Student: The target is the small subunit of molybdopterin converting factor from Chloracidobacterium.

Target sequence: MAVTIELSSVYLPLTDNQRAVTVEATTVGEALRKLTEKYTKLSKEIYNGRGLRQPSVSIYVNSRDINTLDDINTRLENGDVVTVVPSVGWKRPYGTI

Starting nanobody, numbered sequentially: ELQLVESGGGLVQAGGSLTVSCAASGSTSRILKMGWSRQAPGKERELVAEITNDGSTNYADTVKGRFTISRDNAKNTLYLQMNSLKPEDTAMYYCAALTLDDRGNPTDPYWGQGTQVTVSG

Predicted starting complex, target first:
């Protein structure tokens, strides 16, 4: 089952300028694990030192925030898009990552 | 393209009230979620409140009961009504919005430049 992970443009420096990655995954947690295994620099943006998701990052399946679903256990279907974006309430300083 | 411009910040006495506004212009029909964050000198940015296009709201515990987020869809303007203000509410307040692309998937967020709120006393 192939799903597409799409990334906010703010993460491009951490992913070798890739906006999208296709992975084989059945849950959001599996998709994120494979993403961060491929782009280890991105792991610090998504997870803290204890492996918990940072509050500064929001994860969507299609248009739905996973916080309104089953979080990392949310099941994925073929063709689903997992989107990784900065949380709305967080702001990066202008001109920096 | 979406632009966000905050206004309404200023100096207010402790215990007072203030409303800050965020005017959205451009591609406003695709806004999924808007919110307010704040950053005080020497501190990390924190979420204050957010509102989704279905009207659902979320507030930080530190402001719950004192602050109210609302949105006027006809004017494309986000509001934060701040009551019972305390000196620790002093911060730069930033508006943000998350939009959808043509397929209905979230895309890059947008941020304003901020408006300063200073609470004295």
């Amino acid at each position: 089952m192939a799903v597409t992970i799409e990334l906010s443009s703010v993460y491009l420096p951490l992913t070798d300028n890739q906006r999208a990655v296709t992975v084989e995954a059945t849950t959001v947690g599996e998709a994120l694990r494979k993403l961060t295994e491929k782009y280890t620099k991105l792991s610090k943006e998504i997870y803290n030192g204890r492996g918990l998701r940072q509050p500064s990052v929001s994860i969507y399946v299609n248009s739905r925030d996973i916080n309104t679903l089953d979080d990392i256990n949310t099941r994925l279907e073929n063709g689903d898009v997992v989107t990784v974006v900065p949380s709305v309430g967080w702001k990066r300083p202008y001109g920096t990552i | 393209e979406l632009q966000l411009v905050e206004s309404g910040g200023g100096l207010v006495q402790a215990g007072g009230s203030l409303t800050v506004s965020c005017a959205a212009s451009g591609s406003t029909s695709r806004i999924l979620k808007m919110g307010w964050s704040r950053q005080a000198p020497g501190k990390e940015r924190e979420l204050v409140a957010e509102i989704t296009n279905d009207g659902s709201t979320n507030y930080a515990d530190t402001v719950k009961g004192r602050f109210t987020i609302s949105r006027d869809n006809a004017k494309n303007t986000l509001y934060l009504q701040m009551n019972s203000l305390k000196p620790e509410d002093t911060a730069m307040y930033y508006c943000a919005a998350l939009t959808l692309d043509d397929r209905g998937n979230p895309t890059d967020p947008y941020w304003g430049q901020g408006t300063q709120v200073t609470v004295s006393g």

Tutor: Every structure and change in binding here is a prediction, not a measurement.

Student: What does L32H, in the binder's CDR1, do?

Tutor: It gives a poorer predicted binder. Leu32 rests against the target's Tyr60, and polar histidine may replace that contact badly here. The variant cannot be placed reliably, so this is a guess. The starting design remains the template, the best so far, on which each trial builds.

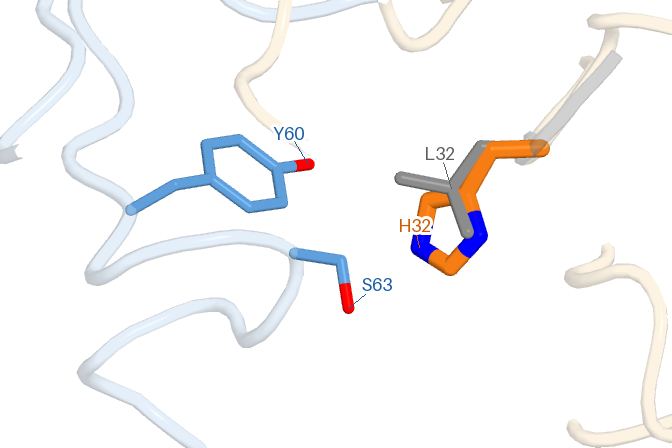
L32H laid onto the earlier pose, with the old side chain gray, the new one orange, and target Tyr60 and Ser63 blue. These views use one predicted model apiece and draw its polar contacts as dashes; only those that persist from model to model count as bonds in the text.

Student: What about N105L, in CDR3?

Tutor: It is predicted to be advantageous and joins the template. Asn105 touches the target's Val81, while leucine reaches Asn62 too. A hydrophobic side chain probably suits the valine better, although a few contacts elsewhere are lost.

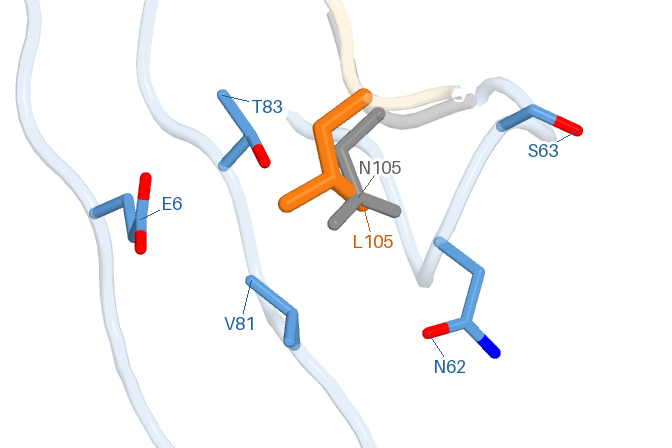
N105L with target Asn62 and Val81.

Student: And L98I, in the same loop?

Tutor: It scores above the template and is kept. Leu98 lies against the target's Tyr60, whereas isoleucine meets Val88, and the binder's Leu100 gains contact with target Ser63. Both isomers are hydrophobic, so shape probably makes the difference.

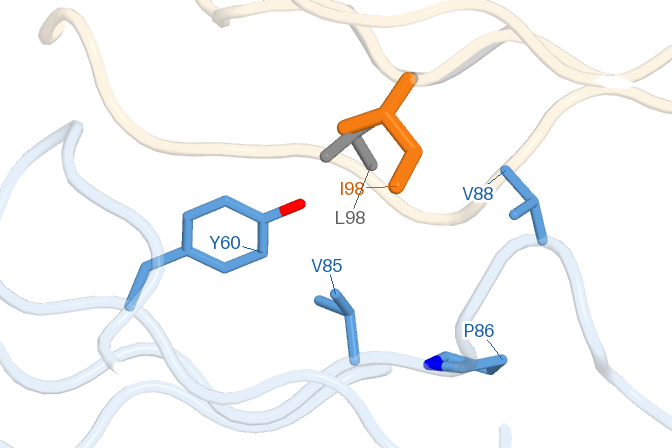
L98I with target Tyr60 and Val88.

Student: How does T52Y, in CDR2, fare?

Tutor: It is predicted to be tolerated, with no clear gain, so the template stands. Thr52 has no consistent partner, while tyrosine packs against the target's Asp65 and hydrogen-bonds to it. The contacts don't explain why that adds nothing.

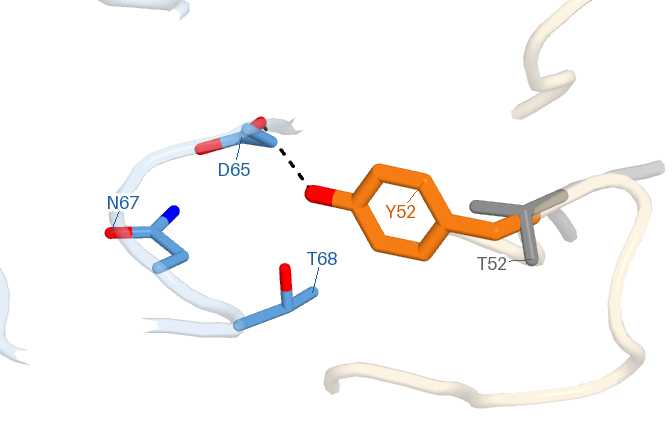
T52Y with target Asp65, Asn67 and Thr68.

Student: What happens with T107L, in CDR3?

Tutor: It scores about level with the template and is not adopted. Either residue only grazes the target's Val85, so leucine presumably has little surface to bury.

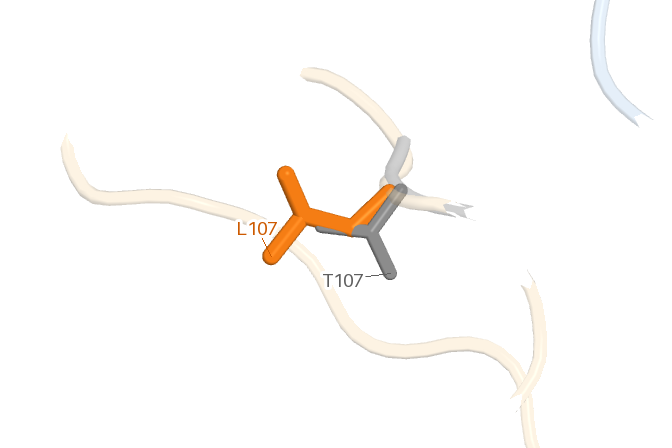
T107L, with no target residue near enough to draw.

Student: And its neighbor, P106R?

Tutor: That variant is far less likely to bind, by the model. Pro106 sits against the target's Tyr60 and Thr83, and with arginine no dependable pose emerges. A long, charged side chain may fit those strands poorly, and the loop may miss proline's rigidity.

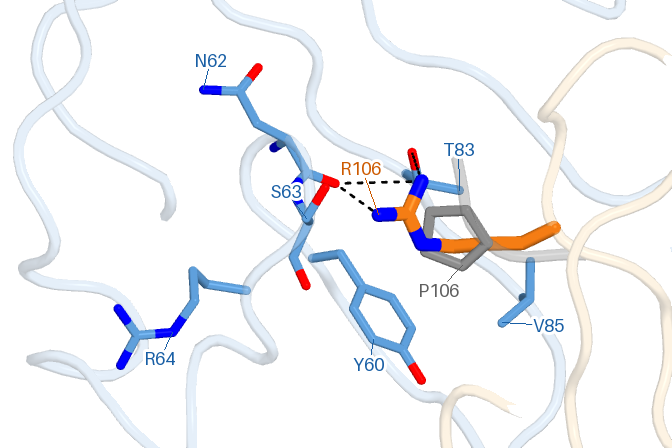
P106R with target Tyr60 and Thr83.

Student: What does D108M do, further along CDR3?

Tutor: It is predicted to be damaging. Asp108 hydrogen-bonds to the target's Ser8 and Ser9. Methionine trades those bonds for packing against target Val10 and Pro86, apparently a poor exchange. The binder's framework Glu44 also loses its salt bridge to target Lys91.

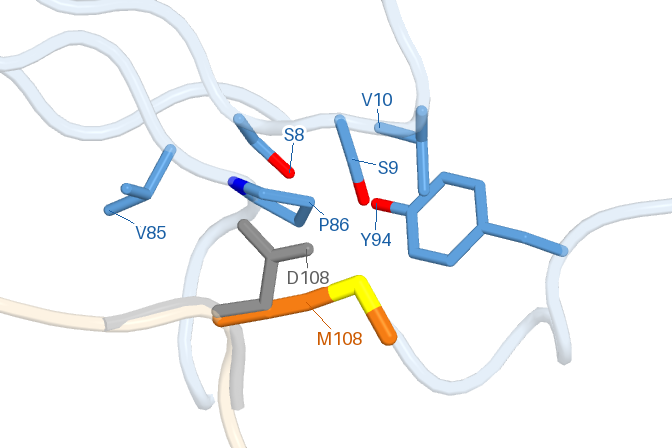
D108M with target Ser8, Ser9, Val10 and Pro86.

Student: How about P109M, next door?

Tutor: It scores below the template. Methionine keeps proline's contact with the target's Pro86 and adds Ser87 and Val88, but the binder's Leu100 leaves target Ser63. Proline may support a loop shape worth more than the added packing.

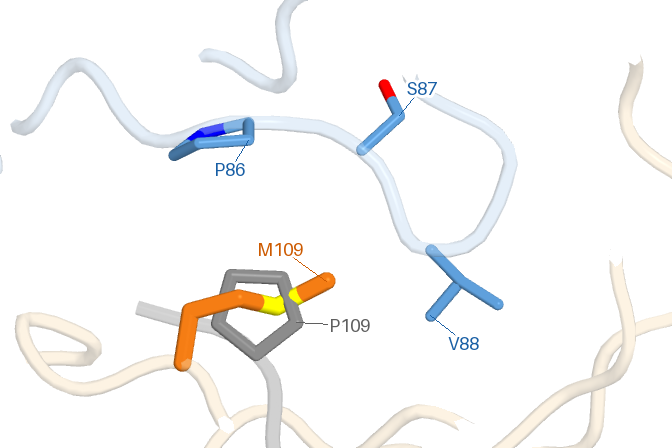
P109M with target Pro86, Ser87 and Val88.

Student: What comes of D108I?

Tutor: It is expected to be a much weaker binder. Isoleucine touches the target's Pro86, but the serine hydrogen bonds vanish, as does the salt bridge from the binder's Glu44. Branching close to the backbone might explain why it costs more than methionine.

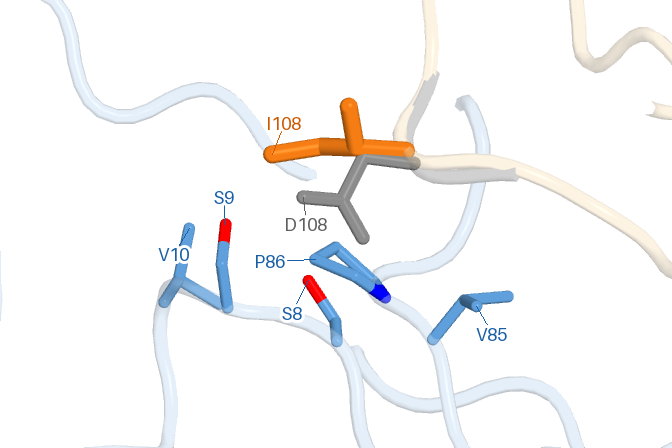
D108I with target Ser8, Ser9 and Pro86.

Student: And D108H?

Tutor: This is a poorer predicted binder too. Histidine can form hydrogen bonds, yet here it merely brushes the target's Ser8, and the binder's Glu44 and Leu100 lose their contacts. Polarity alone seems not to replace aspartate.

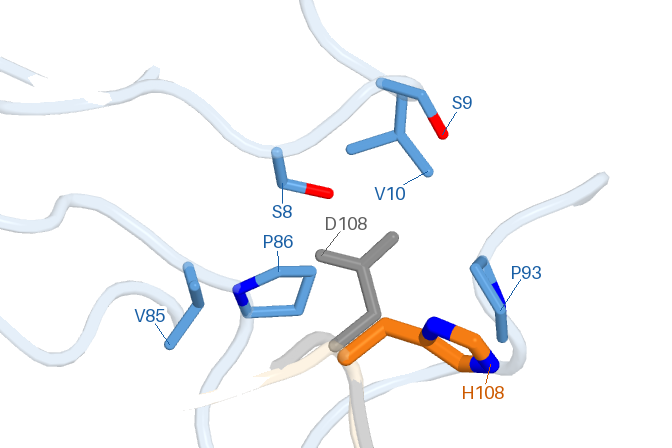
D108H with target Ser8 and Ser9.

Student: What about D108Y?

Tutor: It scores below the template, so Asp108 stays. Tyrosine lies against the target's Val10, Pro86 and Tyr94, while the binder's Trp111 parts from target Trp90. Every replacement here loses the serine hydrogen bonds, suggesting that a compact carboxylate suits this spot better than extra bulk.

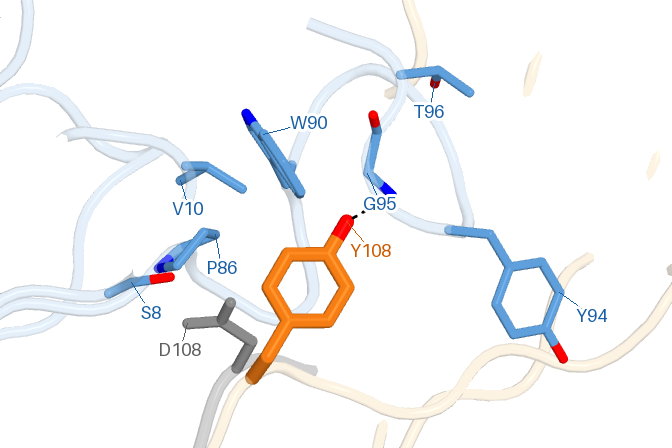
D108Y with target Ser8, Val10, Pro86 and Tyr94.

Student: How do L32H and K33N fare together in CDR1?

Tutor: The pair is predicted to be advantageous, and both enter the template. Before, Leu32 packs against the target's Tyr60 and Lys33 forms a salt bridge with its Asp65. Now His32 hydrogen-bonds to the backbone of target Ser63, and Asn33 to Tyr60. Asparagine may compensate by engaging the tyrosine that position 32 leaves. But K33N has no trial alone, and the template has changed since L32H first appeared, so neither mutation can take the credit.

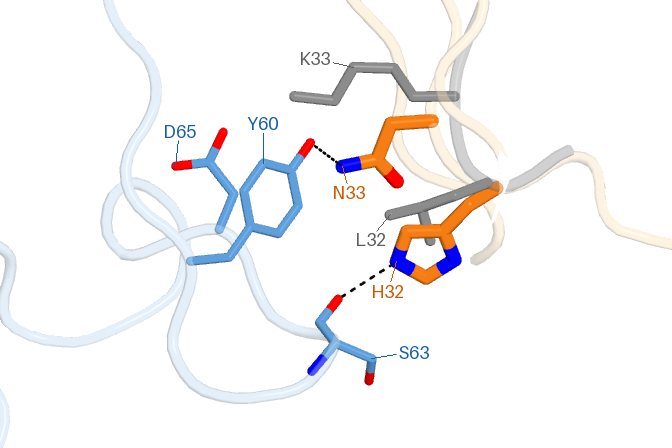
L32H and K33N with target Tyr60, Ser63 and Asp65.

Student: What does R103G do, back in CDR3?

Tutor: By the model, it makes binding much less likely. Arg103 forms a salt bridge with the target's Glu6, while glycine has no lasting contact. Losing the charge pair probably matters, and glycine may also loosen the loop.

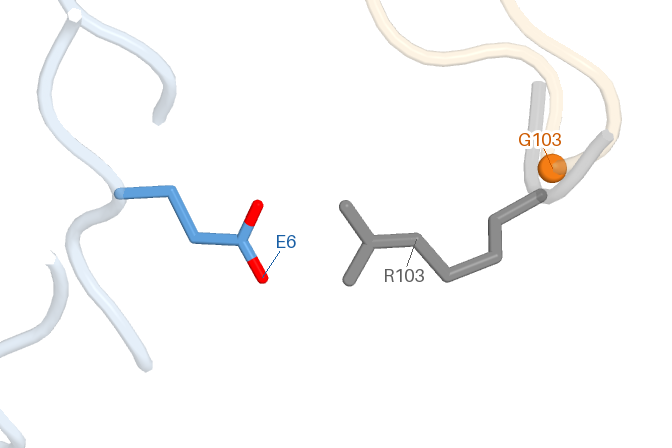
R103G with target Glu6.

Student: And L105F?

Tutor: It scores far below the template. Phenylalanine touches the same target residues as leucine, Asn62 and Val81, so the partners alone don't explain it. The larger ring may displace the loop, which would fit the binder's Leu100 losing target Ser63.

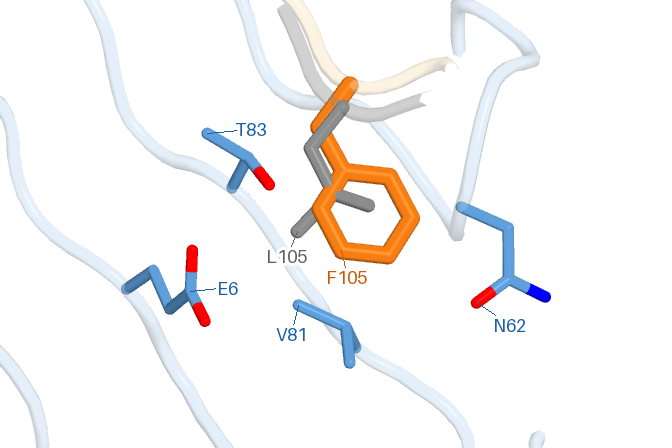
L105F with target Asn62 and Val81.

Student: What does T52Y do on the current template?

Tutor: Now it gives a better predicted binder and is kept. Thr52 only skims the target's Thr68, whereas tyrosine packs against Asp65, Asn67 and Thr68 and hydrogen-bonds to Asn67. Elsewhere, the binder's Asp54 gains a salt bridge with target Arg64, and binder Glu50 and Trp111 engage target Val88. Only the CDR1 pair separates this from the earlier T52Y trial, so those mutations may let the ring settle differently.

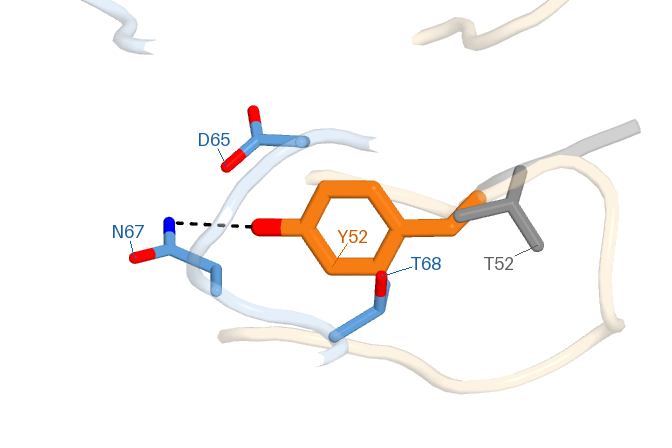
T52Y with target Asp65, Asn67 and Thr68.

Student: How about Y52H with D54Y, both in CDR2?

Tutor: Together they are predicted to be very damaging. His52 still touches the target's Asp65 and Thr68 but loses Asn67. Tyr54 gives up the salt bridge to target Arg64 and finds no steady partner, and several framework contacts disappear. Either mutation, or both, could be responsible.

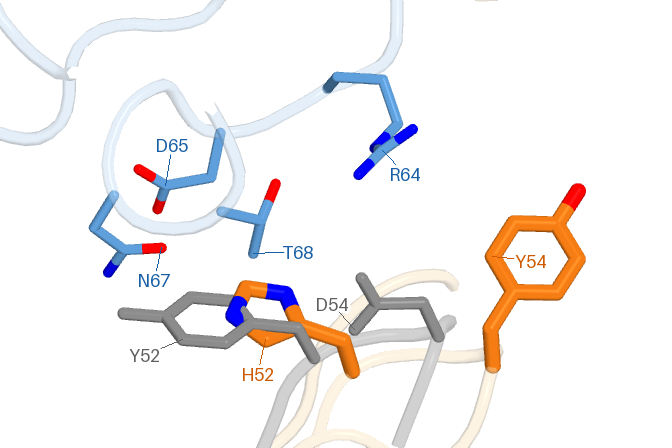
Y52H and D54Y with target Arg64, Asp65, Asn67 and Thr68.

Student: Which design is best overall?

Tutor: The one carrying L32H, K33N, T52Y, L98I and N105L. It is expected to be a much stronger binder than the start, and its interface is modelled with confidence.

Final sequence: ELQLVESGGGLVQAGGSLTVSCAASGSTSRIHNMGWSRQAPGKERELVAEIYNDGSTNYADTVKGRFTISRDNAKNTLYLQMNSLKPEDTAMYYCAAITLDDRGLPTDPYWGQGTQVTVSG

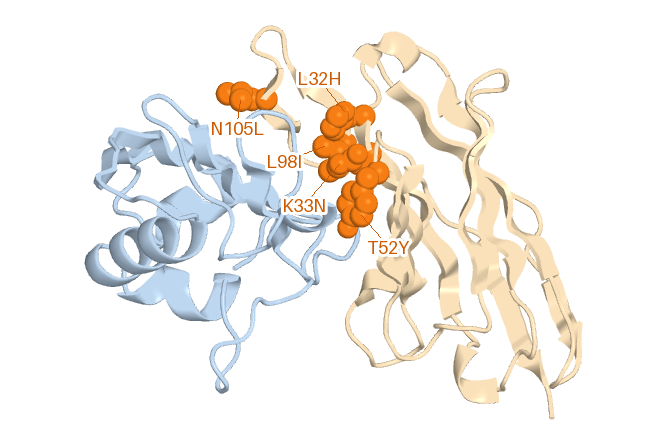
The final complex, with the target pale blue, the binder pale orange, and side chains that differ from the start as orange spheres.

Student: So what does this target want from a binder?

Tutor: The predictions favor a CDR3 with moderately sized hydrophobic side chains: Ile98, Leu105 against target Asn62 and Val81, Pro106 against target Tyr60 and Thr83, and Pro109 against target Pro86. They also favor two charged residues there, Arg103 pairing with target Glu6 and Asp108 hydrogen-bonding to target Ser8.

In CDR1 they prefer His32 and Asn33 together, hydrogen-bonding to the target's Ser63 and Tyr60. With that pair present, they favor Tyr52 across target Asp65, Asn67 and Thr68, alongside an acidic Asp54 facing target Arg64.

They argue against long side chains in place of the two prolines, phenylalanine at binder position 105, glycine at 103, and trading Asp108's hydrogen bonds for more packing.